# Shaping a nanobody for WDR55

The target is WD repeat-containing protein 55 (WDR55) from Arabidopsis thaliana. The site is built mostly from loops, with a mix of charged, polar and hydrophobic side chains.

Target sequence: MEIDLGANAFGIDFHPSTNLVAAGLIDGHLHLYRYDSDSSLVRERKVRAHKESCRAVRFIDDGQRIVTASADCSILATDVETGAQVAHLENAHEDAVNTLINVTETTIASGDDKGCVKIWDTRQRSCSHEFNAHEDYISGMTFASDSMKLVVTSGDGTLSVCNLRTSKVQSQSEFSEDELLSVVIMKNGRKVICGTQNGTLLLYSWGFFKDCSDRFVDLAPNSVDALLKLDEDRLITGCDNGIISLVGILPNRIIQPIGSHDYPIEDLALSHDKKFLGSTAHDSMLKLWNLEEILEGSNVNSGNASGAAEDSDSDNDGMDLDNDPSKSSKGSKRKTKSKANTLNATNNFFADL

Starting nanobody: DVQLVESGGGLVQPGGSLRLSCAASGFTFSRYYVGWFRQAPGKEREFIGAISYSGGSTYYAVSEKGRFTISRDNSKNTLYLQMNSLRPEDTAVYYCAAQKRYFLGYPYEYDYWGQGTLVTVSS

A model of the two together, with the target as the first chain:
Amino acid sequence: MEIDLGANAFGIDFHPSTNLVAAGLIDGHLHLYRYDSDSSLVRERKVRAHKESCRAVRFIDDGQRIVTASADCSILATDVETGAQVAHLENAHEDAVNTLINVTETTIASGDDKGCVKIWDTRQRSCSHEFNAHEDYISGMTFASDSMKLVVTSGDGTLSVCNLRTSKVQSQSEFSEDELLSVVIMKNGRKVICGTQNGTLLLYSWGFFKDCSDRFVDLAPNSVDALLKLDEDRLITGCDNGIISLVGILPNRIIQPIGSHDYPIEDLALSHDKKFLGSTAHDSMLKLWNLEEILEGSNVNSGNASGAAEDSDSDNDGMDLDNDPSKSSKGSKRKTKSKANTLNATNNFFADL
Amino acid sequence: DVQLVESGGGLVQPGGSLRLSCAASGFTFSRYYVGWFRQAPGKEREFIGAISYSGGSTYYAVSEKGRFTISRDNSKNTLYLQMNSLRPEDTAVYYCAAQKRYFLGYPYEYDYWGQGTLVTVSS
Repeated sequence: MEIDLGANAFGIDFHPSTNLVAAGLIDGHLHLYRYDSDSSLVRERKVRAHKESCRAVRFIDDGQRIVTASADCSILATDVETGAQVAHLENAHEDAVNTLINVTETTIASGDDKGCVKIWDTRQRSCSHEFNAHEDYISGMTFASDSMKLVVTSGDGTLSVCNLRTSKVQSQSEFSEDELLSVVIMKNGRKVICGTQNGTLLLYSWGFFKDCSDRFVDLAPNSVDALLKLDEDRLITGCDNGIISLVGILPNRIIQPIGSHDYPIEDLALSHDKKFLGSTAHDSMLKLWNLEEILEGSNVNSGNASGAAEDSDSDNDGMDLDNDPSKSSKGSKRKTKSKANTLNATNNFFADL
Repeated sequence: DVQLVESGGGLVQPGGSLRLSCAASGFTFSRYYVGWFRQAPGKEREFIGAISYSGGSTYYAVSEKGRFTISRDNSKNTLYLQMNSLRPEDTAVYYCAAQKRYFLGYPYEYDYWGQGTLVTVSS
């Protein structure tokens, strides 16, 4: 199901318990949509959250509020039911804020275009930590709750690990020869996966962040602007060729296509029940993909092994095709890769044309 | 120290072809998305198309699809625009532009701009 937002969206987040999805738009608006399983996608609310682009969006407080971050350097909290502003941090950063993630129930992290990362207490509305490990925009963040460590990627081509217990940057990688655009933690915390501008996925072993331990180079040579953890063995890629793919990690392979836009993918998110994948791109579209149907169709084709005498080829999957845009001129170009995979673990085929 | 320099503009007859070049220096060209814009007299700057830093993906404004071809050569730090079947309404100053992030058609999102080259289509 899909809807034209009327402008490009930077960020997308799903409500933690209901069928709501929020989008932050390049024109500074915050949109809230209600969806159902029958492909109904209806705008429930439109809020002028910021004067400049709304670069990131996250639900907080069990979905009672939405936090937005903007190129205007501010962070805003909006009440979901009323649409009213409930908090405004006008100078949250010195530069455009392009990333947000949930850290704990009462804390969020934000990253800006100059490499500053801040941790905010949402109840006190105050900055509790600040990290300045990077020399270029923050592209992605993901949090390891068991160790209280934030993994941060940057356009400077490095990854850093910020220890929230000690308030120190614990590790920083060597330059990876390319910009790091996206990041997830997988394999029960043992691997950190980064998407790059050239289309390679870099795999880092936890605790050994100097250089990557493996590279996945079989994706098309298109930037991997979005990564989303599906489970401990599979992730979803969103690339600047508009292709969304399901990808396996160790063994590294493209499992199947999920969907596409005609324009570069900007952000990906999973619904609270994992039934829908939400995608935004530079086509002003919000698309929701029914993952249960897409992945069930794959399973059904695999299950034909019961008729093994005649059509047992696992290769003959019916779906067989695989699976995955200023302020200051530089500052305004930052991608809003704020969505680290917050969900608990709880096969060909780019046909690149 | 950053420079984008367009060349290859000039006078061409309707139905003719022209190839524009944009030479880049002072930054790592292969890490930038690059594109072409044009501005006719008295009009807003108009998006023509853009190409990914690797050249793997190209995007064109709907009105220009099929007549114009964008390409790049990262070994020469050069962006190209091949224009075919030119019309008098293609008369404009043509600009190349570069951005680190990929925001199609949004001029204020581009980091660097060239000075422009004039293309005149007339008999």

All structures and binding outcomes here are computed rather than measured. Each step mutates the best design so far and is compared with it. The nanobody's 123 residues are numbered sequentially, not by an antibody scheme, and its binding loops are CDR1, CDR2 and CDR3.

## CDR3 and its neighboring loops

Step 1 combines Y33R in CDR1 with L104S and P107T in CDR3, and predicted binding stays equally poor. The mutations swap a ring for a positive charge and make CDR3 more polar, but neither this variant nor the starting design finds a reliable position on the target.

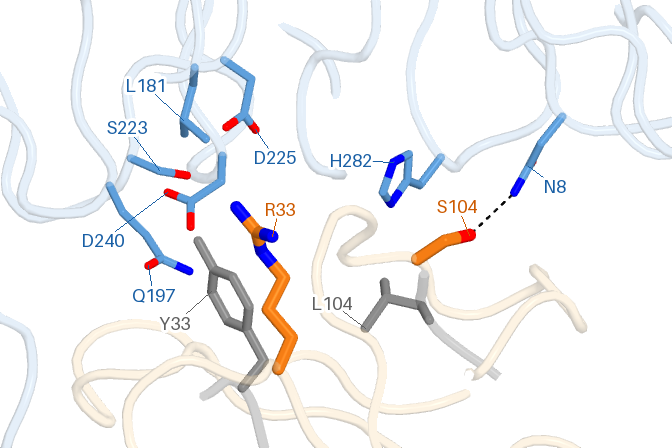
Y33R and L104S near target Asn8, Asp240 and His282, with old side chains gray, new ones orange and target residues blue. These views use one predicted model apiece and draw its polar contacts as dashes; some don't hold up in repeat predictions, and the text doesn't count them.

In step 2, S30K in CDR1, together with L104S and P107T, yields a predicted binder just as poor as the start. The added lysine brings no clear docking either, so the starting design stays.

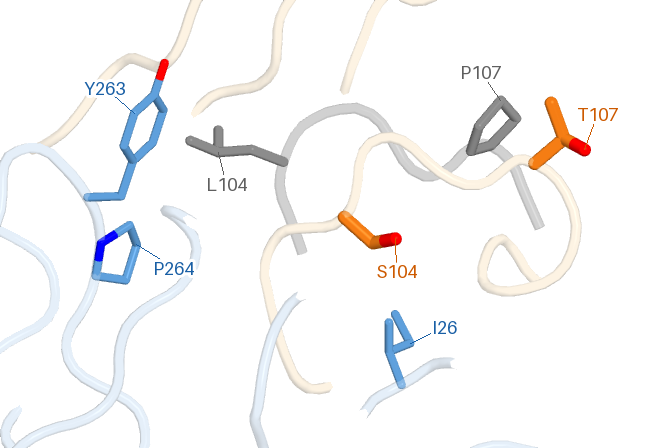
L104S and P107T with target Ile26, Tyr263 and Pro264.

Step 3 applies Y102F and L104S in CDR3, which are predicted to benefit binding greatly. A defined complex appears: binder Phe102 rests against target Phe10 and His282, while binder Ser104 grazes target Asn8, Ile26 and His282. Losing the hydroxyl may help the ring settle among aromatic neighbors, though the two mutations share the credit. Both are carried forward.

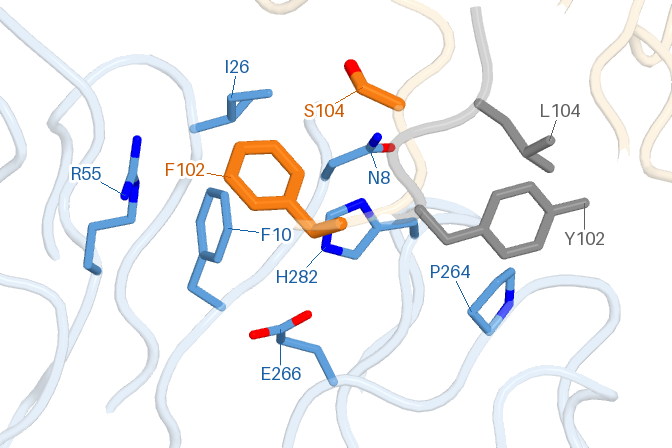
Y102F and L104S with target Asn8, Phe10, Ile26 and His282.

For step 4's F102Y, S104L and P107T, the predicted change in binding is a large decrease. This is simply the starting design plus Thr107, and the defined docking disappears. Binder Pro107 has no lasting target contact, and replacing it does not make up for the reversals.

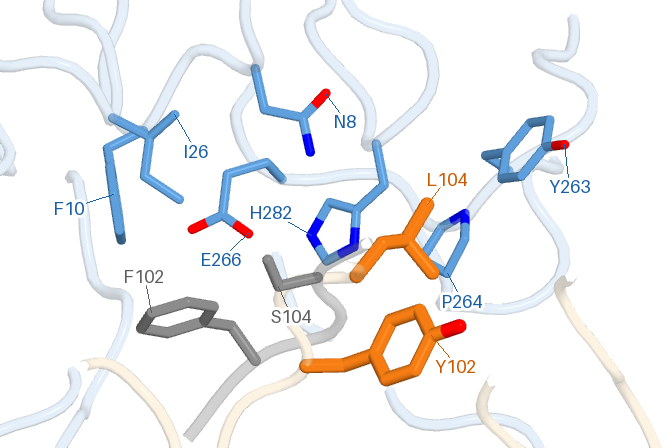
F102Y and S104L with target Phe10, Tyr263 and His282.

In step 5, Y53R in CDR2, with K100R and F102Y, yields a far looser predicted binder. Beforehand, binder Tyr53 lies against target Gln197 and Ser223, and binder Lys100 forms a salt bridge with target Asp136. The variant cannot be placed reliably, so contacts do not reveal which mutation hurts.

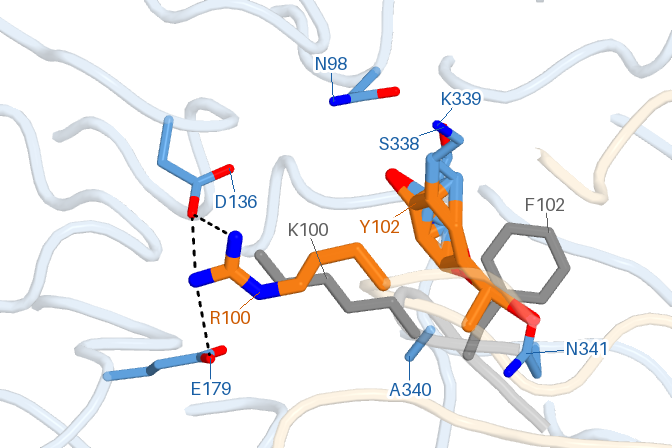
F102Y and K100R with target Asn98, Asp136 and Glu179.

Applied in step 6, F102Y, S104T and G105S are predicted to be probably detrimental. Binder Tyr102 keeps target Phe10 but trades His282 for Arg55, with which it forms a hydrogen bond. Binder Thr104 only brushes target Ile26 and His282, and Ser105 adds a faint touch on target Asn8. The shifted nanobody also gains a salt bridge from its Glu109 to target Arg55, so extra polar contacts need not mean improvement.

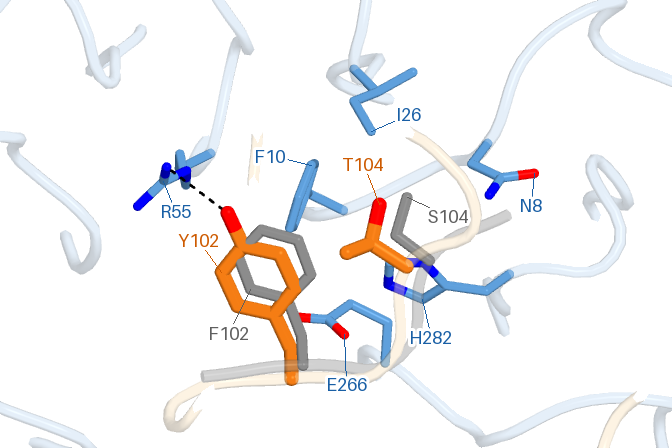
F102Y and S104T with target Phe10, Ile26, Arg55 and His282.

For step 7's S57R, F102Y and S104M, predicted binding falls sharply. In CDR2, Ser57 hydrogen-bonds to target Asn222 and sits against Asn241. A long arginine may fit badly there, but with three mutations and no dependable new pose, that is a guess.

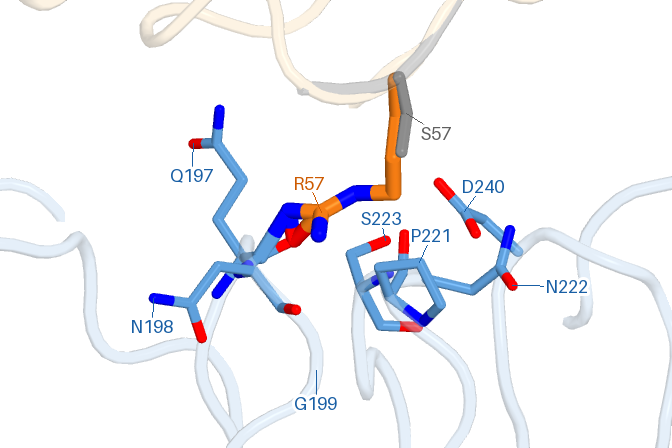
S57R with target Pro221, Asn222 and Ser223, the old binder overlaid on the new pose.

In step 8, A50R in CDR2, with F102Y and P107T, gives a much looser modelled binder with no settled position. Neither Ala50 nor Pro107 steadily touches the target, so their replacements might disturb the nanobody's own loops. F102Y is common to every setback since step 3, but never acts alone.

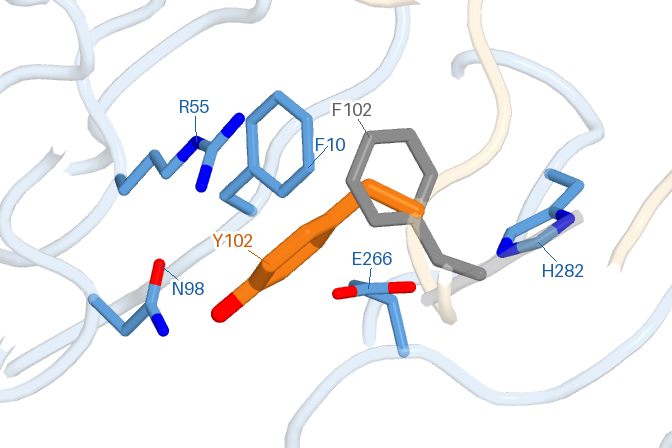
F102Y with target Phe10, Arg55 and His282.

## Around target Pro221, Tyr263 and Ile26

Applied in step 9, S54T in CDR2 and S104I and E109Y in CDR3 are predicted to be highly beneficial. Binder Thr54 keeps serine's hydrogen bond to the backbone of target Pro221 and adds contact with Ser332. Binder Tyr109 meets target Ile26 as glutamate did, but offers that hydrophobic side chain a ring instead of a charge.

CDR3 also changes partners as the pose shifts. Its Ile104 takes over target Tyr263 and Pro264 from binder Phe103, which moves onto target Asn8, Phe10 and Ile26, while binder Phe102 leaves target His282. Covering both hydrophobic patches plausibly explains the gain, although no mutation is isolated. All three enter the best design so far.

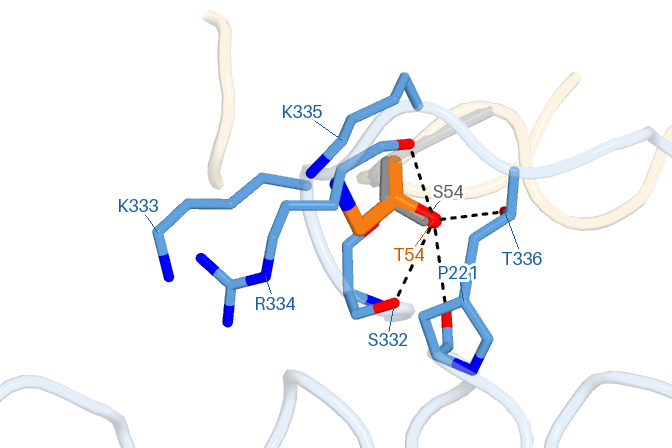
S54T with target Pro221 and Ser332, the old binder overlaid on the new pose.

## Around the target's polar and acidic residues

For step 10's R31K in CDR1 and F102Y, the predicted change in binding is about nil. Binder Arg31's salt bridge to target Glu179 gives way to Lys31 hydrogen bonds with the Glu177 backbone and, through its own backbone, Gln197. Binder Tyr102 keeps phenylalanine's contacts with target Phe10 and Arg55 and adds hydrogen bonds to Arg55 and Asp113. Gains and losses may cancel, and neither mutation is kept.

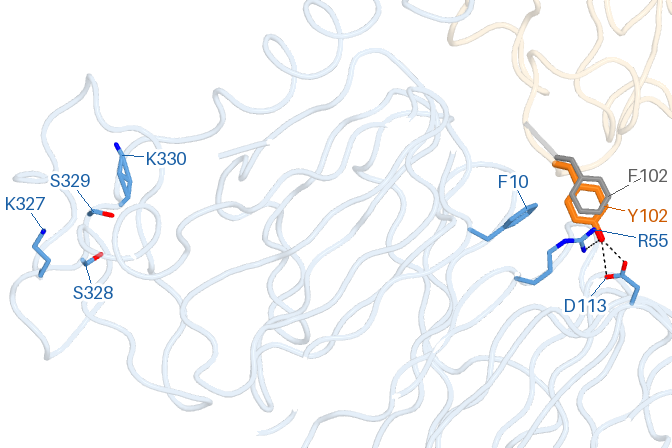
F102Y with target Phe10, Arg55 and Asp113.

In step 11, Y53N alone yields a looser predicted binder. The CDR2 tyrosine lies against target Gln197, Ser332 and Lys333. Asparagine retains only Gln197 of these and adds a hydrogen bond to target Asn198 as the pose shifts. That bond apparently cannot replace the ring's broad surface.

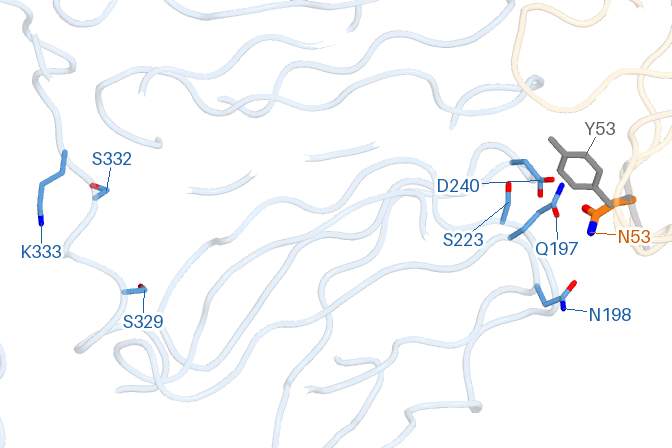
Y53N with target Gln197, Asn198, Ser332 and Lys333.

Applied in step 12, Y33W and F102Y are predicted to harm binding. Binder Tyr33 both touches and hydrogen-bonds to target Asp240. Tryptophan keeps the touch and reaches target Pro264 but loses the bond, and the shifted framework loses its Tyr60 backbone bond to target Tyr263. Binder Tyr102 makes the same contacts as in step 10, so Trp33 is the likelier cause.

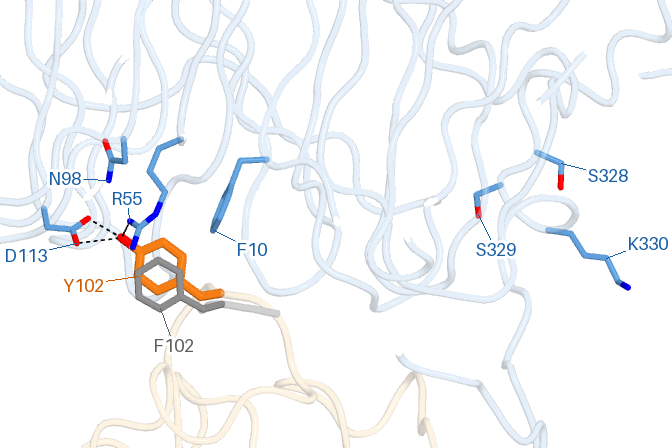
F102Y with target Phe10, Arg55, Asn98 and Asp113.

For step 13's Y53R, K100R and F102Y, predicted binding is about unchanged, and the step 9 design stays. Binder Arg53 keeps target Gln197 and trades Ser332 and Lys333 for salt bridges to Glu179 and Asp225 and a hydrogen bond to Ser223. Binder Arg100 preserves lysine's bridges to target Asp136 and Glu179, and also reaches Tyr137 and the Gly155 backbone. Binder Tyr102 again bonds to target Arg55 and Asp113. The same trio fares far worse in step 5, so the surrounding sequence matters.

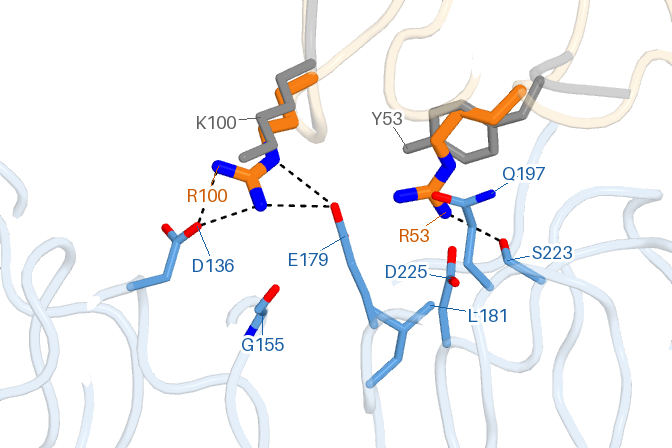
Y53R and K100R with target Asp136, Glu179, Gln197 and Asp225.

In step 14, K100R and F102Y yield a tighter predicted binder, and both are kept. Binder Arg100 holds lysine's salt bridges to target Asp136 and Glu179. In the shifted pose, binder Tyr102 leaves target Phe10, lies against Arg55, Arg334 and Lys335, and hydrogen-bonds to Asp113 and the Lys335 backbone. This polar setting may suit its hydroxyl, though either mutation could drive the gain. Only Y53R separates this design from step 13, so arginine at 53 is a cost here despite its salt bridges.

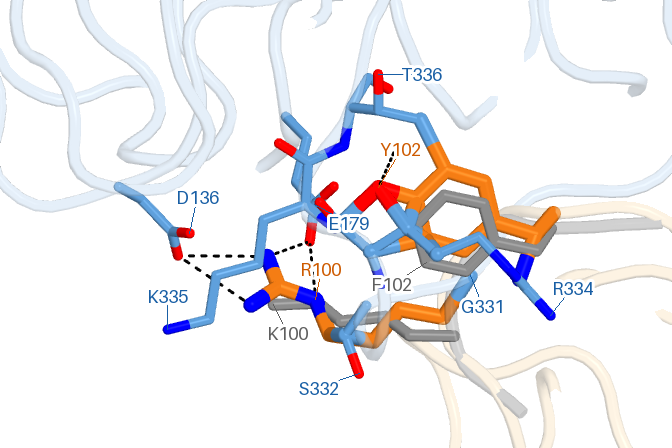
F102Y and K100R with target Asp136, Glu179, Arg334 and Lys335.

Applied in step 15, G35S, Y53R and Y109E are predicted to be slightly detrimental. Position 35 in CDR1 makes no lasting target contact either way. Binder Arg53 stays against target Gln197 and replaces ring packing at Ser223 with a hydrogen bond, while binder Glu109 still meets target Ile26. The small loss may reflect the two missing rings, or binder Tyr102 no longer resting against target Lys335.

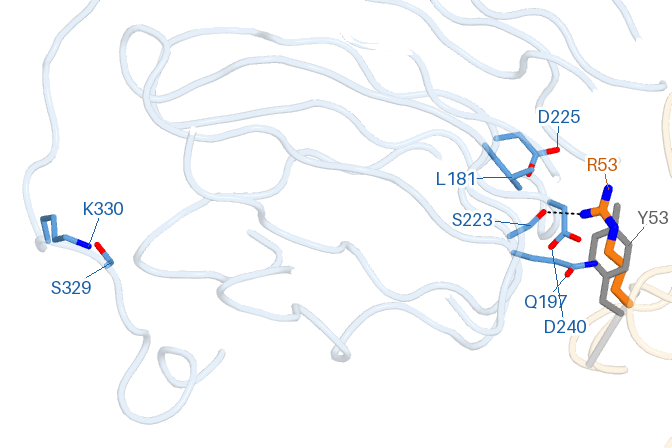
Y53R with target Gln197, Ser223 and Asp225.

## The whole interface

The best design overall comes from step 14. It differs from the start by S54T, K100R, L104I and E109Y, has a confidently modelled interface, and is predicted to bind far better.

Final nanobody: DVQLVESGGGLVQPGGSLRLSCAASGFTFSRYYVGWFRQAPGKEREFIGAISYTGGSTYYAVSEKGRFTISRDNSKNTLYLQMNSLRPEDTAVYYCAAQRRYFIGYPYYYDYWGQGTLVTVSS

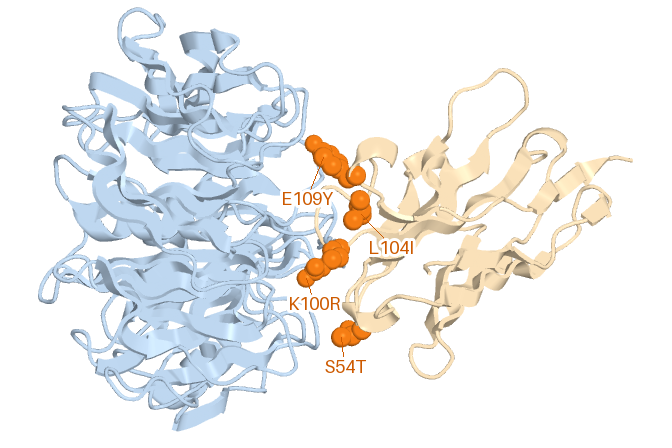
The final complex, with the target pale blue, the binder pale orange and side chains that differ from the start as orange spheres.

The predictions favor a CDR3 with hydrophobic bulk: Phe103, Tyr106 and Tyr109 around target Ile26, and Ile104 against target Tyr263. They also favor a positive side chain at binder position 100, facing target Asp136 and Glu179. The preferred ring at binder 102 depends on context, with phenylalanine favored in the earlier designs and tyrosine alongside Arg100 once the step 9 mutations are present.

Elsewhere, the favored binder uses Tyr33 to hydrogen-bond to target Asp240, and the Tyr53 ring to cover target Gln197 and Ser223. Its small hydroxyl residues, Thr54 and Ser57, bond to the target's Pro221 backbone and Asn222, while its Tyr59 and Tyr60 hold target Tyr263.

The predictions argue against asparagine or arginine at binder 53 and, less certainly, tryptophan at 33 or arginine at 57. On this surface, trading a well-seated ring for extra hydrogen bonds or salt bridges is not expected to pay.